Variants of a minibinder against a Microbulbifer SpoIIAA-like protein

The starting design was a 73-residue minibinder with three helices, and it could not be placed with confidence on its target, a SpoIIAA-like protein from Microbulbifer. All structures and binding effects described here were computed, and none was measured.

Target sequence: MIEHKWLQGHTVLQIRPRGKFRAEDFHQLAEKIDPIIREQGRIEGLLIDAQDFAGWEDFVAMISHFRFVQDHEKHIQRIAVVSDNPVLKFMPHLVCHFISAEVRPFPQDEYSEALAWLENPG

Starting design: KPFPITPRQHLRIARRALGLNDDEAAEVRRDSRAALRQYRRAMGGRASRLTLGLFLAFAMIAVAVNIPPRKQQ

Modelled complex:
């Protein structure tokens, strides 16, 4: 399950994984964000609050997540990953080579810094 | 735009950043390659080098998130 919340109007999308991702989580998320992207062209920031992330339910969930990224990454300017998990803090170093968005990790106690960076990059 | 990195480079970066020992690194390599093969079968001949690289990154993350924390030797 993915909880989502728009911050600063429709400028920053926060997502919060709750346990394992399912394939329908990405379809539902796409339904929520696609009209906004059609209207405004892009999203300035994506904040991934990953403290409760527990992986993917199955291979189909991984494929759905991958396709969601393929379809949306060029419309998202910056991505902040907030987590103390070493795997998730490492993820931006791999992913940055394959997508256009700027990706940065933040420790869990730097949530406010992550949000500030998404809104007003230096 | 940086060059895409190879699967061997993915594994080296992950090993260094996560502090994996030899057994953990072998597990990540083995299971990530299995997932990549399954992805190639699902995509047929349409997978590009960039999409294979991104999927390998996803697979490595998925495997690594399930490695239990080390307690003692």
């Amino acid at each position: 399950m993915i909880e989502h919340k728009w911050l600063q109007g429709h400028t920053v999308l926060q997502i919060r994984p709750r346990g394992k991702f399912r394939a329908e989580d990405f379809h539902q998320l796409a339904e929520k964000i696609d009209p906004i992207i059609r209207e405004q062209g892009r999203i300035e920031g994506l904040l991934i609050d990953a403290q409760d992330f527990a992986g993917w339910e199955d291979f189909v969930a991984m494929i759905s997540h991958f396709r969601f990224v393929q379809d949306h990454e060029k419309h998202i300017q910056r991505i902040a990953v907030v987590s103390d998990n070493p795997v998730l803090k490492f993820m931006p170093h791999l992913v940055c080579h394959f997508i256009s968005a700027e990706v940065r990790p933040f420790p869990q106690d730097e949530y406010s810094e992550a949000l500030a960076w998404l809104e007003n990059p230096g | 735009k940086p060059f895409p990195i190879t699967p061997r480079q993915h594994l080296r970066i992950a090993r260094r950043a996560l502090g994996l020992n030899d057994d953990e690194a072998a597990e990540v390599r083995r299971d990530s390659r299995a997932a990549l093969r399954q992805y190639r079968r699902a995509m047929g001949g349409r997978a590009s080098r960039l999409t294979l690289g991104l999927f390998l990154a996803f697979a490595m993350i998925a495997v690594a998130v399930n490695i239990p924390p080390r307690k003692q030797q």

Each trial altered the current lead, meaning the best design up to that point, and was compared with it. Residues belong to the binder unless marked as the target's.

Trial 1 combined F3->H, I5->Y, I13->V and Q38->M, and gave a poorer predicted binder. The changes lay in the N-terminal loop and the first two helices. Neither version had a reliable placement, so no contact could explain the decline.

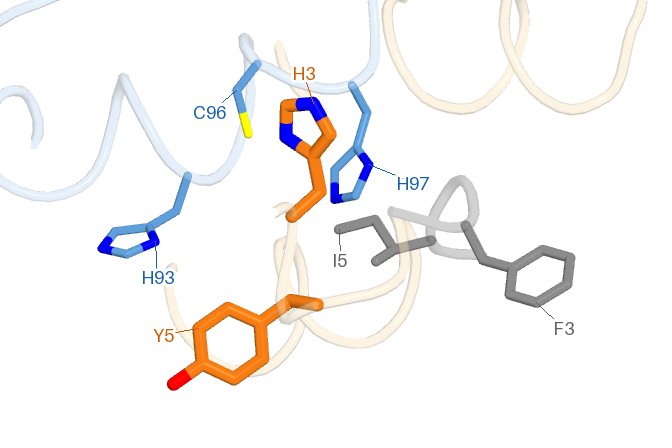
I5->Y and F3->H near target H93, C96 and H97, with the old binder laid onto the new pose, old side chains in gray, new ones in orange and target residues in blue. Here and below, any dashes link polar atoms that lie close in one sampled model; the text goes by what most predictions agree on, which may be fewer bonds.

Trial 2 made the single change L54->N in helix 3, and predicted affinity stayed about level. Replacing this hydrophobic side chain with a small amide left the binding position unresolved.

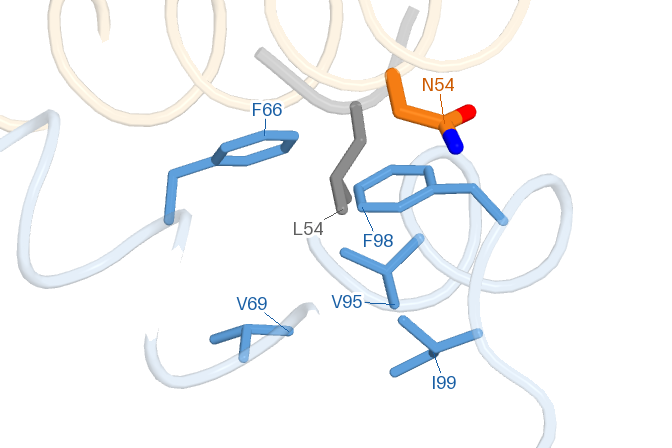
L54->N with target F66, V69, V95, F98 and I99.

Trial 3 introduced A35->L, G53->W, F58->Y and V65->N. The variant was predicted to bind more weakly. It added bulk to helices 2 and 3 and polarity at positions 58 and 65, but offered no trustworthy interface to interpret.

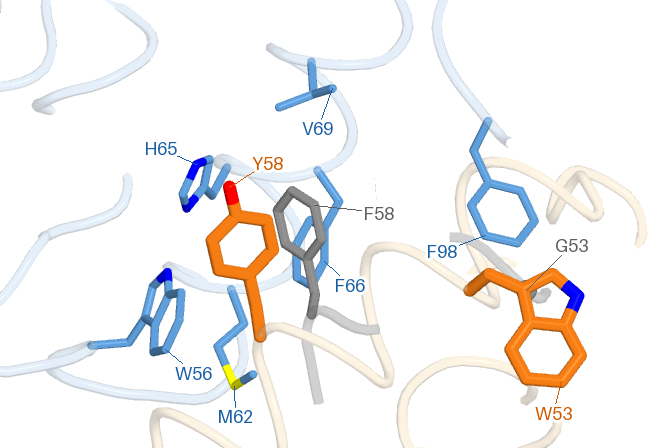
F58->Y and G53->W with target W56, M62, H65 and F66.

Trial 4 tried I13->V, A14->L, L50->F and F58->R, and predicted affinity decreased. Helix 1 was reshaped, while helix 3 gained a ring at position 50 and traded another for a positive charge at 58. Placement was again uncertain, leaving the cause unknown. The starting design remained the current lead.

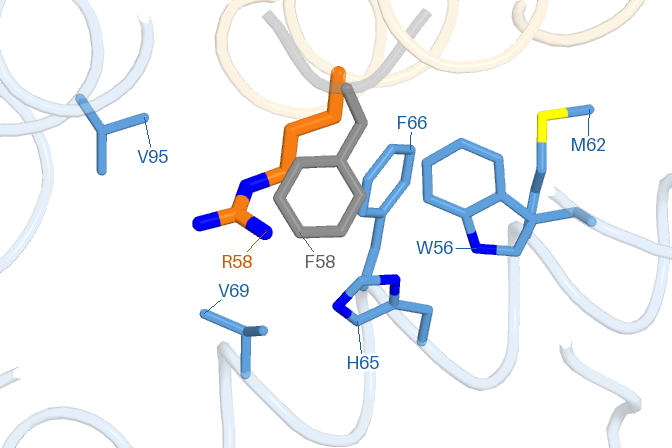
F58->R with target W56, M62, H65 and F66.

Trial 5 brought together I5->Y, T51->E, L54->N and P68->A, and produced a far better predicted binder. The design now had a defined position. Y5 in the loop lay against target H97. In helix 3, E51 hydrogen-bonded to target Q70 and N54 rested on target F66. A68 made no consistent contact, although removing a proline may have steadied the helix. No single change could take the credit, and L54->N alone had made little difference in trial 2. All four were carried forward.

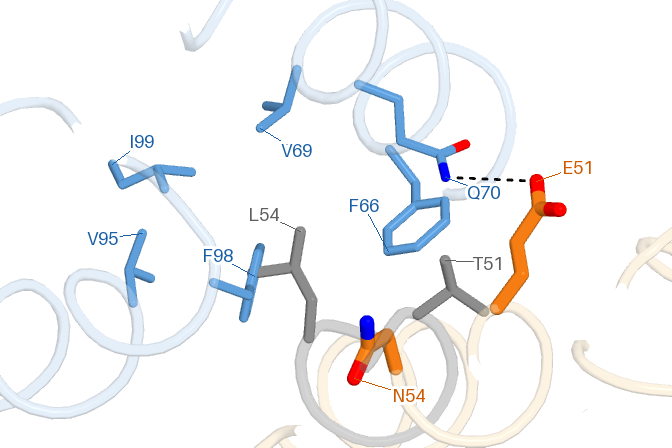
L54->N and T51->E with target F66, V69, Q70 and F98.

Trial 6 applied Q38->E, G53->A, A57->P and F58->Y. Predicted affinity decreased, and the set was dropped. F58 had nestled among target W56, M62, H65 and F66. Y58 hydrogen-bonded to target H65 and reached target F98, but left target W56 and M62. E38 added target F59, P57 met target F98 and N66 met target G55, while A53 stayed out of the interface and E51 lost its hydrogen bond. A hydroxyl in a largely nonpolar site, or a proline within helix 3, may have outweighed the new contacts.

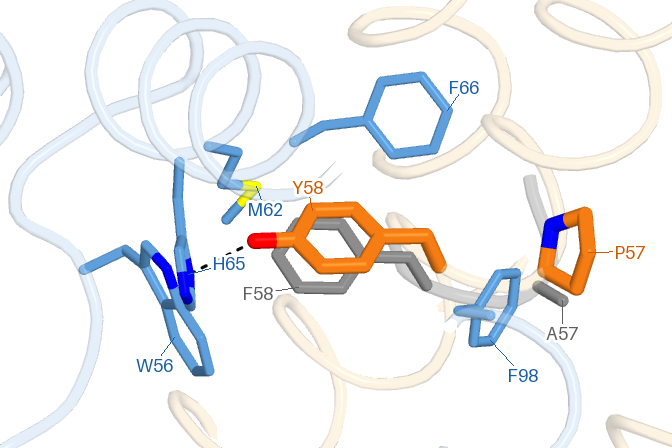
F58->Y and A57->P with target W56, M62, H65, F66 and F98.

Trial 7 tested Q38->I in helix 2, and the design was predicted to bind about as tightly as before. Isoleucine kept glutamine's contact with target I63 and added target F59, but M43 parted from target R67. The extra hydrophobic surface brought no clear net benefit, and Q38 stayed.

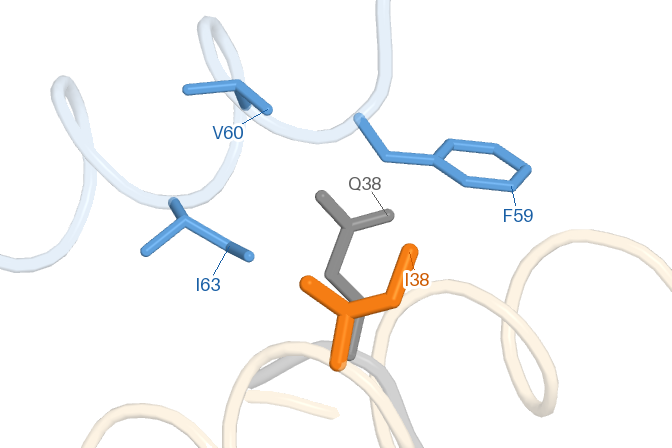
Q38->I with target F59, V60 and I63.

Trial 8 combined H10->L, L18->F, L56->Y and F58->P. The result was a far poorer predicted binder and was discarded. In the current lead, L18 touched target V87 and F58 sat in its aromatic site, while H10 and L56 had no regular partners. The variant could no longer be placed reliably. Replacing the ring at 58 with a helix-breaking proline was a plausible cause, though it was not isolated.

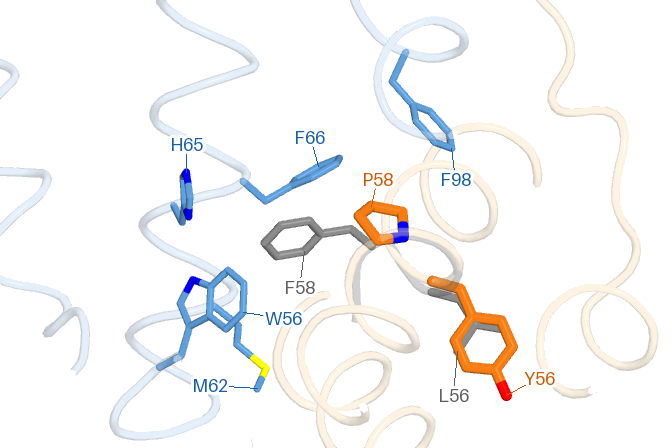
F58->P and L56->Y with target W56, M62, H65, F66 and F98.

Trial 9 made F58->T alone, and predicted affinity decreased sharply. With this one change the binder lost its defined position. Threonine is small, polar and less suited to a helix, and probably could not fill the space between target W56, M62, H65 and F66. F58 was retained.

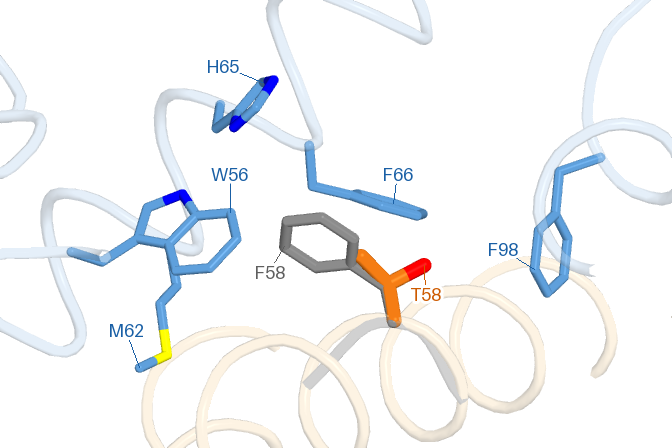
F58->T with target W56, M62, H65, F66 and F98.

Trial 10 introduced P69->L near the end of helix 3. This design was predicted to bind far more tightly and became the current lead. Proline had made no lasting contact, whereas leucine lay against target F53, A54 and V87. Further back along the helix, A57, F58 and I61 all gained contact with target F98, although F58 left target W56. Leucine probably both covered a hydrophobic patch and allowed a more regular helix, adjusting the fit along its length.

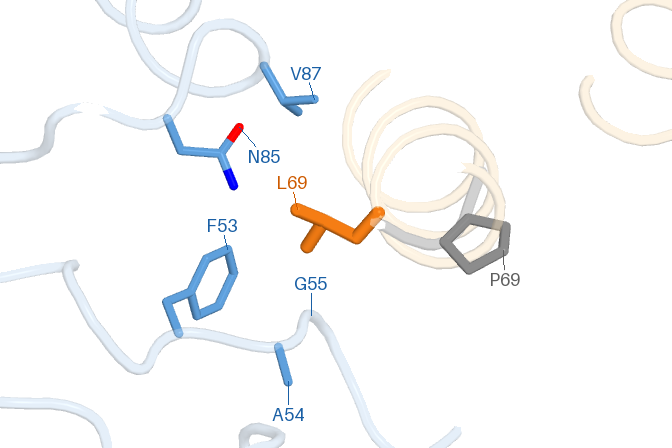
P69->L with target F53, A54, G55, N85 and V87.

Trial 11 tried E51->D, which left predicted affinity essentially unchanged. By now E51 only grazed target F66 and Q70. The shorter aspartate formed a hydrogen bond to target Q70, perhaps worth little in competition with water. It was not adopted.

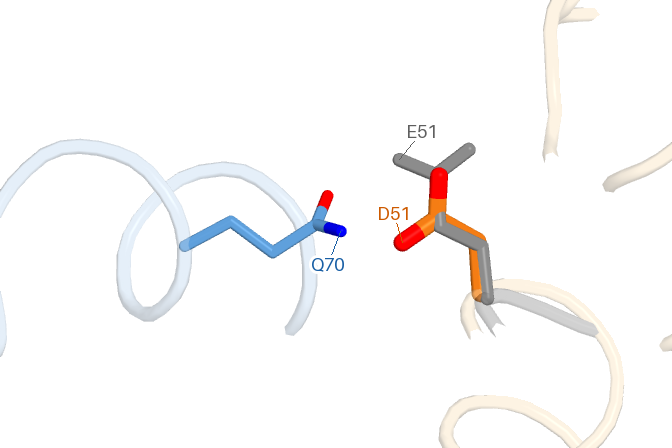
E51->D with target Q70.

Trial 12 made H10->L in helix 1 and yielded a better predicted binder. Histidine had lacked a steady partner, while leucine reached target L94, a nonpolar pairing that apparently outweighed the loss of contact between Y5 and target H97. The same change had been part of the losing set in trial 8, showing how a group can conceal a useful member. L10 was carried forward.

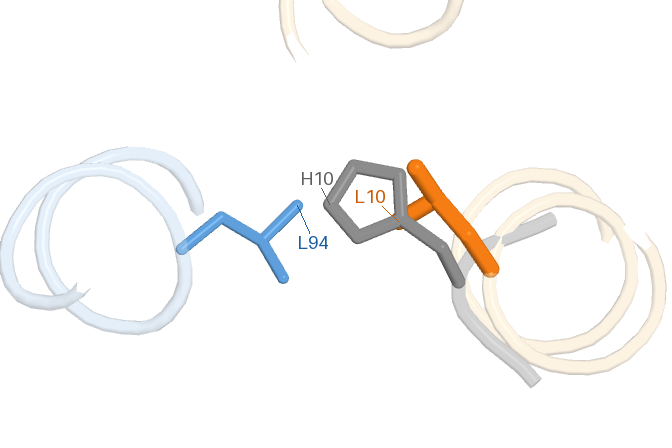
H10->L with target L94.

Trial 13 tested E51->S, and the variant was neither a better nor a poorer predicted binder. Like aspartate, serine replaced glutamate's glancing contacts with a hydrogen bond to target Q70, again suggesting that this bond added little. E51 stayed.

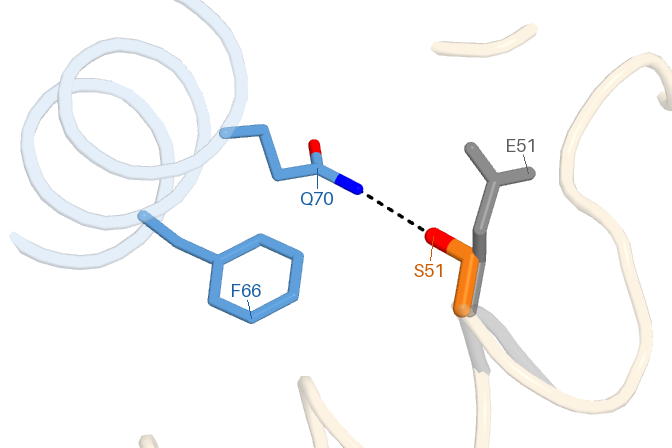
E51->S with target F66 and Q70.

Trial 14 combined L18->F, D31->Q, Q38->E and V65->T, and predicted affinity hardly moved. F18 kept target V87 and added target F90. Q31 still lay against target F59, while E38 only brushed target F59 and I63. The more polar T65 held target W56 but gave up target V87 and M91, and L69 also lost target V87. Gains and losses may have cancelled, and the current lead stood.

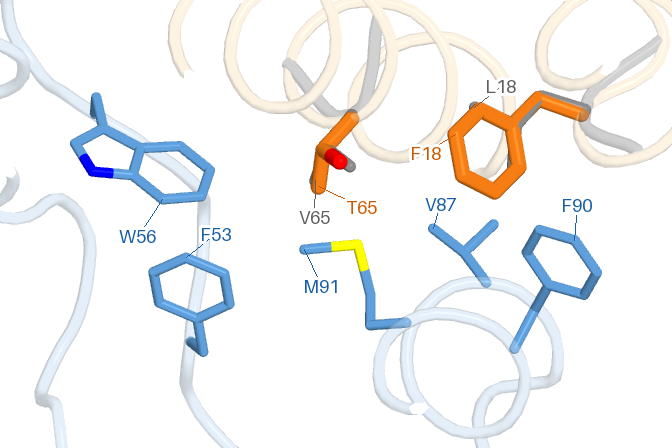
V65->T and L18->F with target F53, W56, V87, F90 and M91.

Trial 15 introduced A17->F in helix 1, with no appreciable effect on predicted affinity. Alanine already touched target F90, and the much larger ring found no further partner. A17 was kept.

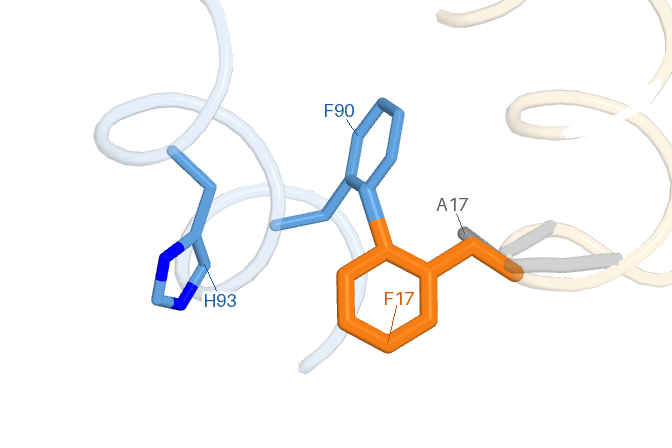
A17->F with target F90 and H93.

Trial 16 applied I13->A, E51->A, A57->G and N66->H. The variant was predicted to bind far more weakly and was set aside. A13 no longer reached target F90, G57 only skimmed target F98, and M43 lost target R67. Position 51 remained marginal, and H66 preserved asparagine's hydrogen bond to the backbone of target W56. Lost hydrophobic contact and a flexible glycine within helix 3 were likely costs, but the changes were not tested separately.

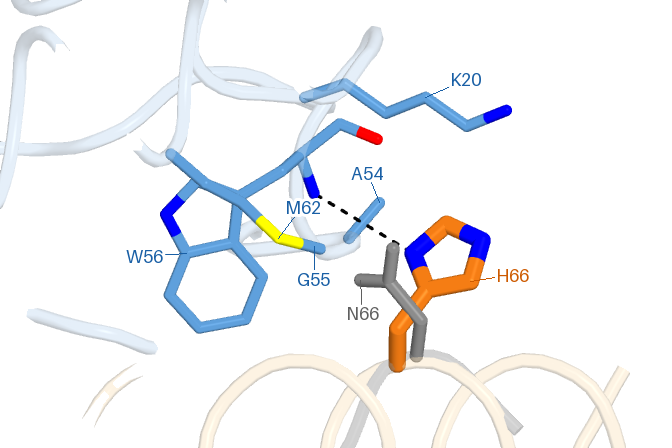
N66->H with target A54, G55, W56 and M62.

The best design overall was that of trial 12, a far better predicted binder than the start, with a confidently modelled interface. It carried I5->Y, H10->L, T51->E, L54->N, P68->A and P69->L.

Final design: KPFPYTPRQLLRIARRALGLNDDEAAEVRRDSRAALRQYRRAMGGRASRLELGNFLAFAMIAVAVNIALRKQQ

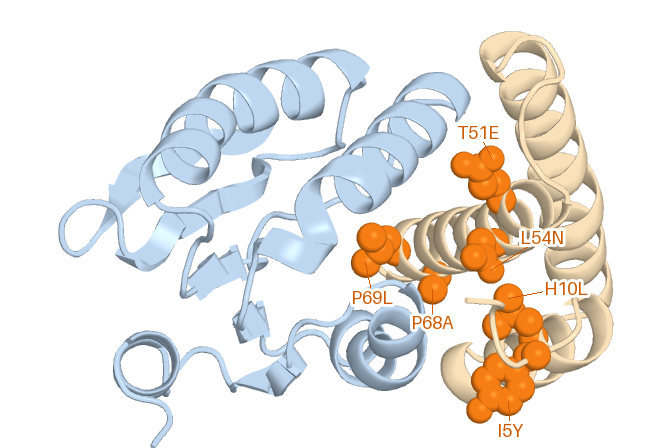
The final complex, with the target in pale blue, the binder in pale orange and side chains that differ from the start as orange spheres.

For this target, the predictions favored a mostly hydrophobic face centered on helix 3. They favored phenylalanine at 58, against target M62, H65, F66 and F98, and leucine at 69, against target F53, A54 and V87. Between these, nonpolar I61, A62 and V65 covered a surface including target W56, M91 and L94, while N66 hydrogen-bonded to the backbone of target W56. Helix 1 supported this face with leucine at 10 on target L94, and with I13 and A17 on target F90. Helix 2 lay along target F59 and I63.

The predictions gave no clear reward for a hydrogen bond from position 51, a larger side chain at 17 or a hydrophobic one at 38. They argued most directly against a small polar residue at 58. On the weaker evidence of grouped changes, they also favored keeping bulk at 13 and avoiding new prolines or glycines in helix 3.